An arginine on a helix of the target, flanked by acidic residues, was the landmark of this binding site. The target was a winged helix-turn-helix domain-containing protein from Enterococcus hulanensis, and the binder was a nanobody. All structures were predicted, and every binding outcome was computed from their interfaces rather than measured.

Target sequence: PVHPKKNLTISSLPLSASEERLLTILYQHQTVVTSREDLCREMWRKPKTHSTMSQLSTLVSKLKRKLEEVGLNGEIIETSWGQGYRLSEQAYEQLYMEEH

Starting nanobody: QVQLQESGGGLVQAGGSLRLSCAASGSIPSDAVITWYRQAPGKQREWVATMRSETDLVYASSVEGRFTLSRDNAKNTVYLQMNSLKPEDTAVYYCNLFHRTSGYWGQGTQVTVSS

Structure prediction before any mutation:
């Protein structure tokens, strides 16, 4: 059998609740870029503020590090001077959501 | 496999309203995530609104207060009510249904808002 690809369930990753929520949102957008303002709205249902933008940046950094620890390097792509984020195609193909 | 078909687009004056429909070929699972995106000519596809459940709805900043999601499970259809339309809302609107590991796209419906 051919089984070279990894299939990682988002819920099985060692993520905090906020990290898992962010990854789930990015995963559901597939590879469509989502602006930082809109990600803040999806995460916290709040207009963007300096504080929520800083929280988002910190959360993205933590998520990137944890994904690297499980072998998913470069998986979150920041576009156009930090205007938004998306998953790489590779990350999207390697991750999936479990049924609750 | 789920097939999606958008409808309800058309030409409308600024300030007007349209209701878009996204009809699924079968039952929409209760845990499916339905998202509307739009794409204007020469631009990247952008997020418009997401329904994660009938009580968990979120809208992009550009449309909040003007657009409303709803669904009719008996008809396997999700609606996007678009009020107070502006020329900047002109785009092809796409429905996406995401369930578990799979996303399904419709073919899109054109919305044109004239000034």
């Amino acid at each position: 059998p051919v089984h070279p690809k990894k299939n990682l369930t988002i819920s099985s990753l060692p993520l905090s609740a906020s990290e898992e929520r962010l990854l789930t949102i990015l995963y559901q957008h597939q590879t469509v870029v989502t602006s930082r303002e809109d990600l803040c709205r999806e995460m916290w249902r709040k207009p963007k503020t300096h504080s929520t933008m800083s929280q988002l940046s910190t959360l993205v950094s933590k998520l990137k590090r944890k994904l690297e620890e499980v072998g998913l390097n470069g998986e979150i792509i920041e576009t156009s001077w930090g205007q938004g984020y998306r998953l790489s195609e590779q990350a999207y193909e390697q991750l999936y959501m479990e049924e609750h | 496999q789920v097939q999606l078909q958008e409808s309800g687009g058309g030409l409308v004056q600024a300030g007007g309203s349209l209701r878009l429909s996204c009809a699924a070929s079968g039952s929409i699972p209760s845990d499916a995530v339905i998202t509307w995106y739009r794409q204007a000519p020469g631009k990247q596809r952008e997020w418009v609104a997401t329904m994660r459940s009938e009580t968990d709805l979120v809208y992009a900043s550009s449309v909040e207060g003007r657009f409303t999601l709803s669904r009719d499970n008996a008809k396997n259809t999700v609606y996007l009510q678009m009020n107070s339309l502006k020329p900047e809302d002109t785009a092809v609107y796409y429905c996406n249904l995401f369930h578990r590991t799979s996303g399904y796209w419709g073919q899109g419906t054109q919305v044109t808002v004239s000034s």

Residues were numbered sequentially along each chain, without an antibody scheme. Initially the landmark, target Arg41, and nearby Glu42 and Arg45 met the nanobody's framework and second binding loop, CDR2. The third loop, CDR3, faced target Tyr27 and the target's C-terminal tail. Each variant was built on and compared with the working design, the best up to that point.

## Variant 1

The complex bearing V58T+T101R was likely no different in strength from the starting one. In CDR2, Thr58 kept valine's contact with target Glu42 but lost Arg41 and Arg45. In CDR3, Arg101 added a hydrogen bond to target Tyr96 and reached Glu98, so gains and losses may have cancelled.

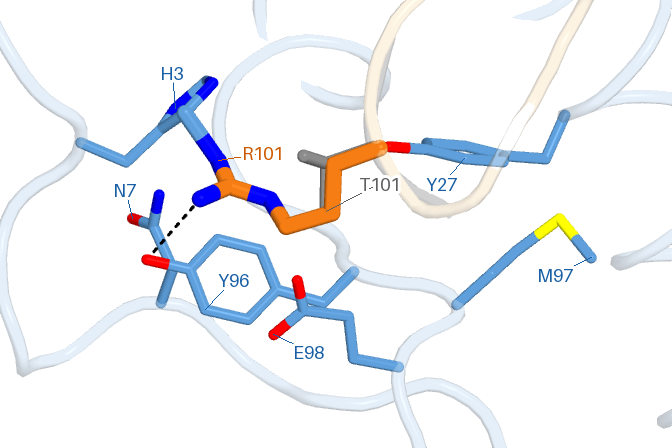
T101R near target Tyr27, Tyr96 and Glu98, with the old side chain gray, the new one orange and target residues blue. Only one of the repeated predictions is pictured each time, with dashes for its possible hydrogen bonds; only those that persist from model to model count as bonds in the text.

## Variant 2

The V33I+R100H variant's predicted affinity was maintained. Ile33 in CDR1 lay against target Gln28 and His100 in CDR3 against target Glu99, just as their predecessors had, suggesting some tolerance at both positions.

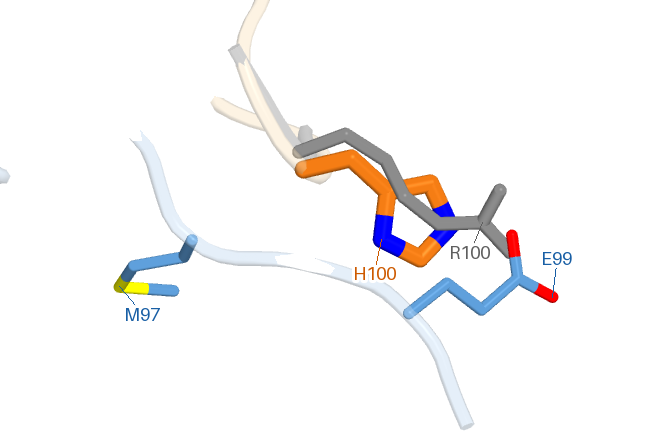
R100H near target Met97 and Glu99.

## Variant 3

In essence, L57Q+V58F left modelled binding unmoved. In CDR2, Gln57 gained a backbone hydrogen bond to target Arg45, while Phe58 kept target Glu42 and Arg45 but lost Arg41. The larger ring brought no evident advantage.

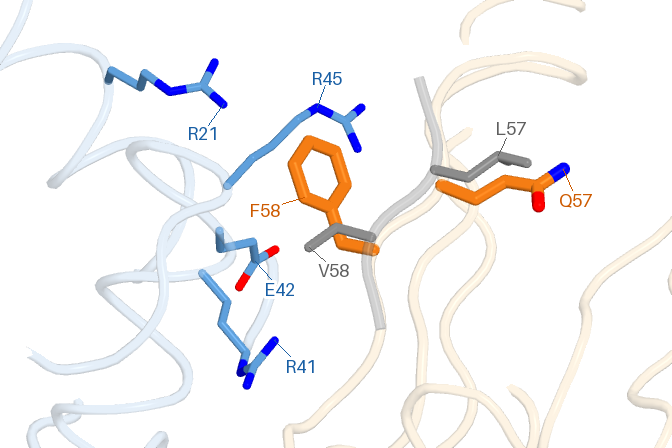
L57Q+V58F near target Arg41, Glu42 and Arg45.

## Variant 4

The complex bearing R52M+R100Q was likely looser than that of the working design. In CDR2, Met52 gave up arginine's hydrogen bond to target Gln28 and salt bridge to Glu42. Because binder Gln100 still rested on target Glu99, those polar losses seemed the likelier cause.

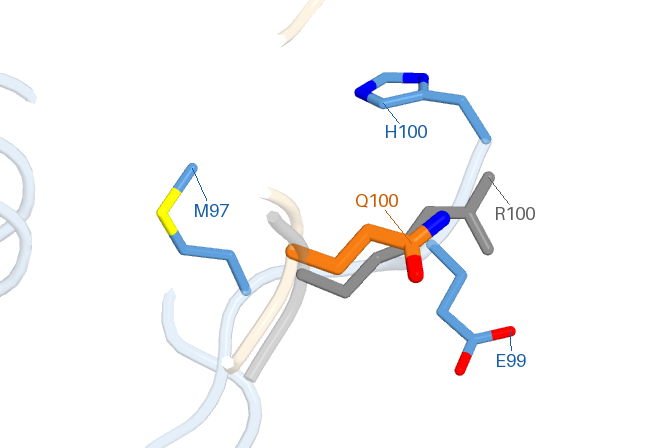
R100Q near target Met97, Glu99 and His100.

## Variant 5

The Y59L+H99P variant's predicted affinity increased, and it replaced the starting nanobody as the working design. Leu59 in CDR2 preserved the backbone hydrogen bond to target Arg41, and Pro99 in CDR3, unlike histidine, settled against target Glu99. Framework Tyr37 gained a bond to the target Gln28 backbone and framework Trp105 met target Val32, although binder Thr101 left target Tyr96. Neither substitution could be credited alone.

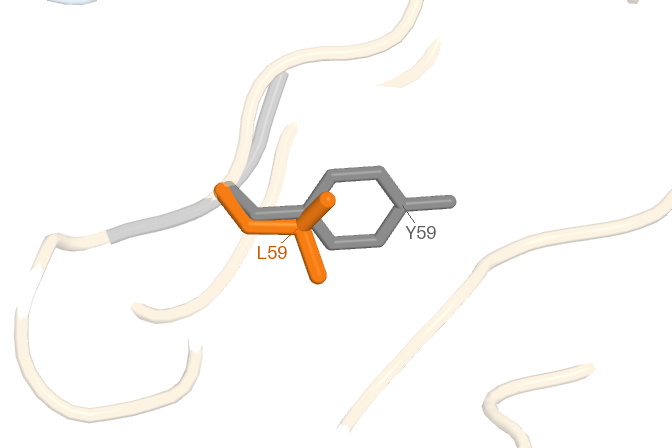
Y59L, with no target residue near enough to draw.

## Variant 6

D31E+N96Q shifted computed binding in neither direction. Glu31 in CDR1 lost a glancing contact with target His100, while Gln96 in CDR3 turned a marginal contact with target Gln30 into a hydrogen bond. Such bonds often only replace bonds to water, which may explain the lack of gain.

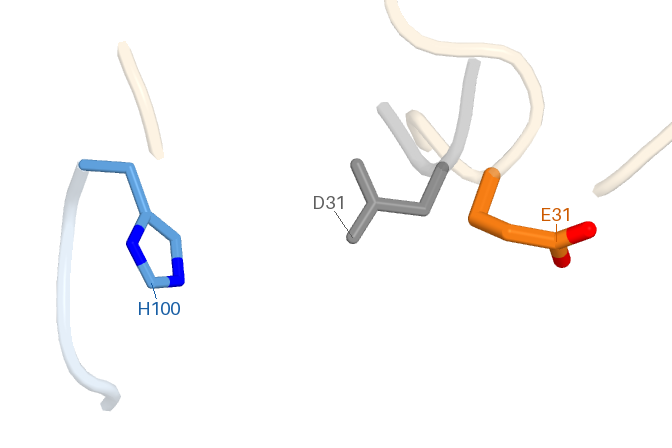
D31E near target His100.

## Variant 7

The complex bearing D56K+F98I was likely far looser, and the nanobody could not be placed reliably. Asp56 in CDR2 had paired with target Arg45, and Phe98 in CDR3 had covered target Tyr27, Gln28 and Met97. Charge repulsion, loss of the aromatic ring, or both could have been responsible.

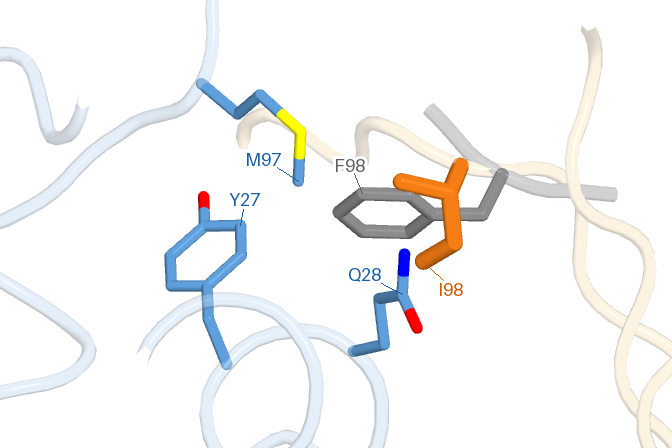
F98I near target Tyr27, Gln28 and Met97.

## Variant 8

The T101S+S102T variant's expected affinity was maintained. In CDR3, Ser101 lost threonine's faint contact with target Glu99, and Thr102 newly met target Tyr92. Binder Arg100 also formed a salt bridge with target Glu99, without apparent net benefit.

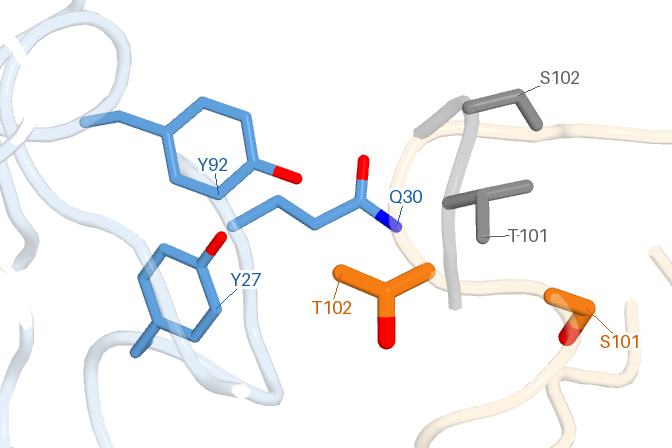
T101S+S102T near target Tyr27, Gln30 and Tyr92, with the old binder superposed on the new pose.

## Variant 9

T50H+P99Y+G103A pushed predicted binding sharply downward. His50 in CDR2 gained a hydrogen bond to target Glu42, but binder Tyr99 lost proline's contact with target Glu99, and Ala103 in CDR3 still only grazed target Gln30. Framework contacts with target Gln28, Val32 and Arg41 were lost, suggesting that added bulk disturbed the overall fit.

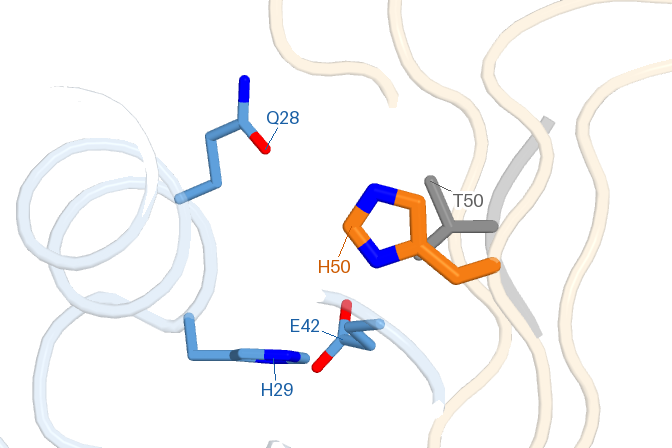
T50H near target Gln28, His29 and Glu42.

## Variant 10

The complex bearing D31E+P99N was likely as tight as that of the working design. Neither new residue held a stable contact, and binder Trp105 left target Val32. The packing of binder Pro99 against target Glu99 therefore appeared dispensable.

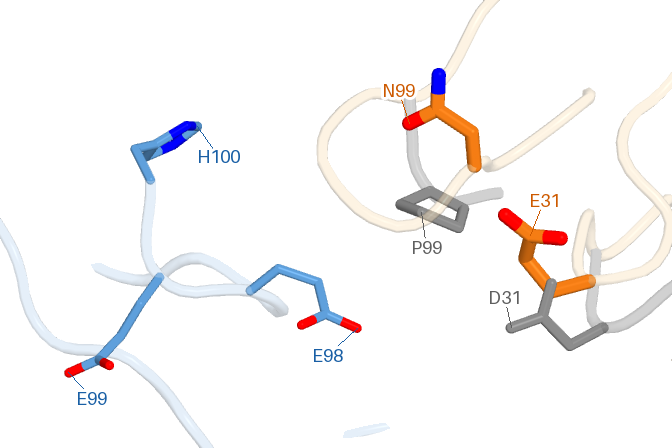
D31E+P99N near target Glu98, Glu99 and His100.

## Variant 11

The S30G+L59D variant's predicted affinity increased, and both substitutions were carried forward. Binder Asp59 kept the backbone hydrogen bond to target Arg41 and added a salt bridge to it, which leucine could not form. Position 30 in CDR1 had no lasting contact before or after, so charge pairing was the more plausible cause, though glycine may have altered the loop.

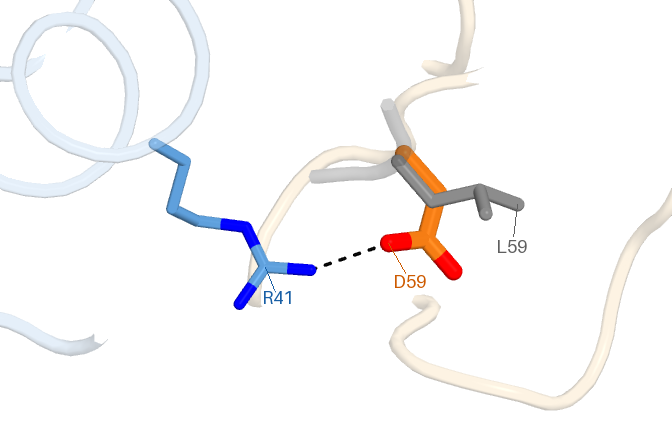
L59D near target Arg41.

## Variant 12

V58L+T101N+G103P pushed modelled binding upward and became the working design. Binder Leu58 retained contact with target Arg41, Glu42 and Arg45. Where threonine had been unengaged, binder Asn101 hydrogen-bonded to target Tyr27, Glu99 and the Met97 backbone and lay against Tyr96 and Met97. Its amide, both donor and acceptor, probably suited these mixed partners.

Binder Pro103 traded glycine's backbone bonds to target Gln30 and Tyr92 for packing against Gln30. Binder Asn96 and Arg100 gained bonds to target Gln30 and the Glu98 backbone, respectively, while binder Phe98 and Pro99 lost tail contacts. The gain could not be assigned to one substitution.

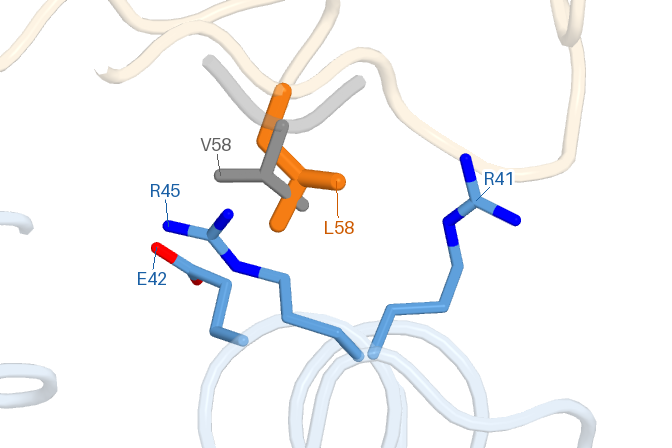
V58L near target Arg41, Glu42 and Arg45.

## Variant 13

The complex bearing N96L+R100N+N101L was likely looser. The leucines could not reproduce the asparagines' hydrogen bonds to target Gln30, Tyr27 and the tail, and binder Asn100 lost target Glu98 and Glu99. Framework Glu64 also lost its salt bridge to target Arg41. The thinner polar network probably explained the decline.

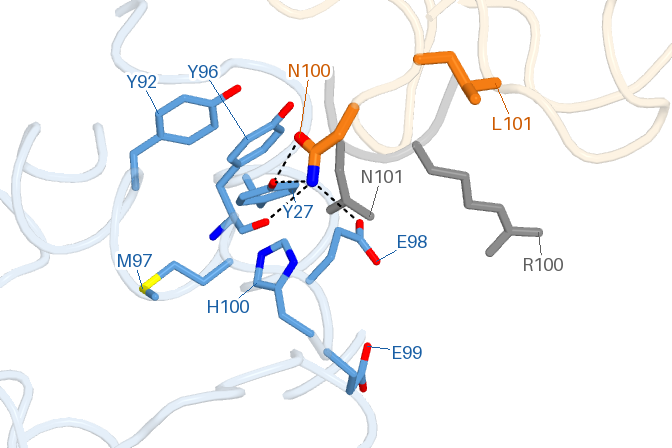
R100N+N101L near target Tyr27, Tyr92, Met97, Glu98 and Glu99.

## Variant 14

The D59R+F98Q+R100T variant's computed affinity decreased greatly. Binder Arg59 put a like charge near target Arg41 in place of a salt bridge. Binder Gln98 bonded to the target Gln28 backbone but lost Tyr27, and binder Thr100 exchanged target Glu98 and Glu99 for a backbone bond to Tyr92. The new bonds apparently could not offset these losses.

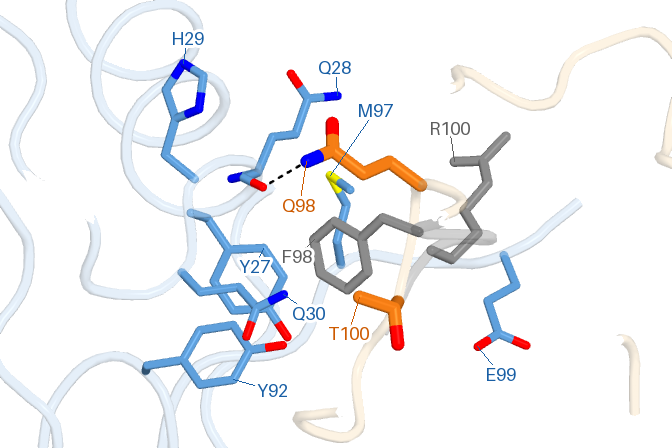
F98Q+R100T near target Tyr27, Gln28, Tyr92 and Glu99.

## Variant 15

R52Q+R100K left predicted binding essentially where it was. Binder Gln52 kept the hydrogen bond to target Gln28, shedding both the salt bridge to Glu42 and the like-charge approach to Arg45, changes that may have balanced. Binder Lys100 only skimmed the target's tail, implying that arginine's closer contacts there were not essential.

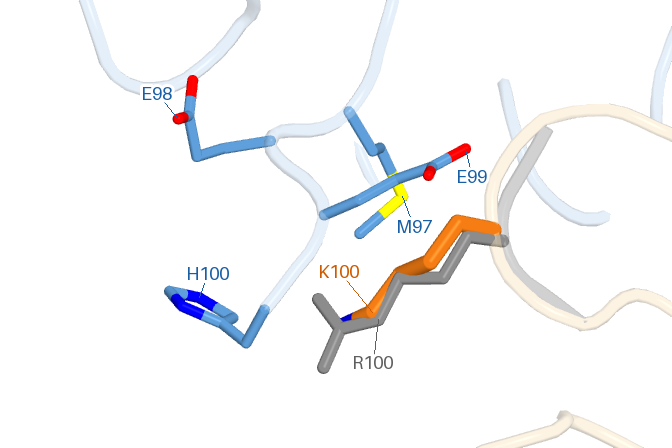
R100K near target Met97, Glu98, Glu99 and His100.

## Variant 16

The complex bearing R52P+F98L+R100E was likely far looser, with no dependable binding geometry. The earlier contacts suggested possible causes: binder Pro52 could not replace arginine's bond to target Gln28, Leu98 offered no ring to target Tyr27, and Glu100 brought negative charge to a position that had faced the acidic tail.

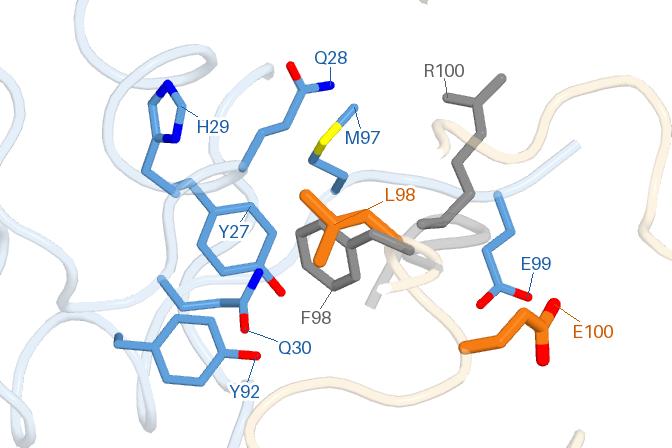
F98L+R100E near target Tyr27, Gln28 and Glu99, with the variant superposed on the earlier design's pose.

## Variant 17

The L58G+F98Y+P103V variant's predicted affinity decreased steeply. Binder Gly58 lost all of leucine's packing, and binder Val103 scarcely reached target Gln30. Binder Tyr98 bonded to target Gln30 and the Gln28 backbone but left Tyr27, while binder Asn96 and Arg100 lost their hydrogen bonds. The fit of both loops seemed to suffer.

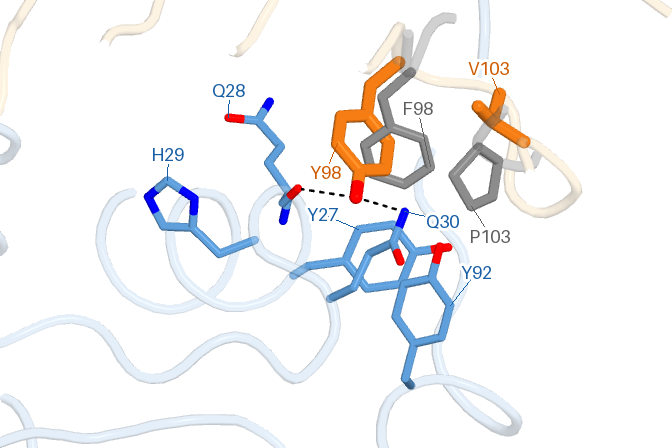
F98Y+P103V near target Tyr27, Gln28 and Gln30.

## Variant 18

L58V+D59Y pushed expected binding downward. The shorter binder Val58 no longer lay against target Arg45, and binder Tyr59 kept the backbone bond to target Arg41 without the salt bridge. Binder Asn96 also lost its bond to target Gln30. The result was consistent with a preference for an acid beside target Arg41.

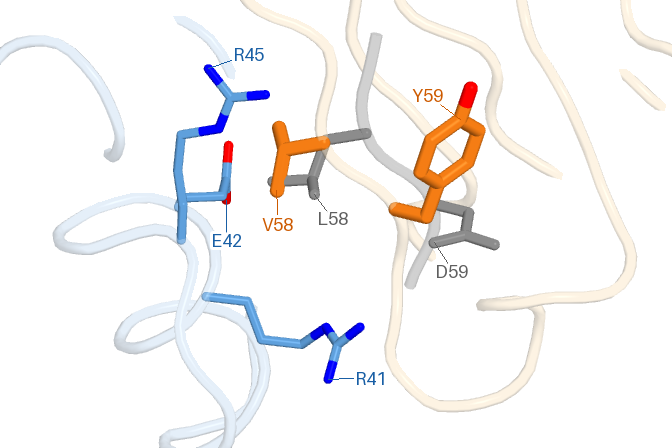
L58V+D59Y near target Arg41, Glu42 and Arg45.

## The resulting design

Variant 12 was the best overall, with a confidently modelled interface and far stronger predicted binding than the starting nanobody, from which it differed by S30G+V58L+Y59D+H99P+T101N+G103P.

Final nanobody: QVQLQESGGGLVQAGGSLRLSCAASGSIPGDAVITWYRQAPGKQREWVATMRSETDLLDASSVEGRFTLSRDNAKNTVYLQMNSLKPEDTAVYYCNLFPRNSPYWGQGTQVTVSS

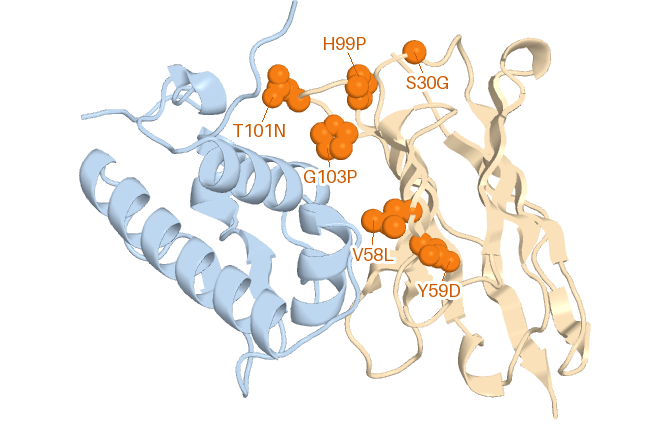
The whole final complex, with the target pale blue, the binder pale orange and side chains differing from the start as orange spheres.

The predictions favored a binder that met target Arg41 and Arg45 with acids, at binder positions 56, 59 and 64, and set a side chain such as Leu58 against both arginines. Binder position 52 fared best with arginine or glutamine, each bonding to target Gln28. Framework Tyr37 and Trp47 covered target His29 but were never varied.

In CDR3, the predictions favored Phe98 against target Tyr27 and Gln28, hydrogen-bonding amides at 96 and 101, and arginine, lysine or histidine at 100. They argued against reversing the charge at binder position 56 or 59, removing the side chain at 58, placing a nonpolar residue at 52 or an acid at 100, and above all replacing Phe98, which always accompanied a large predicted loss. Because substitutions were always made in combination, each of these preferences remained an inference.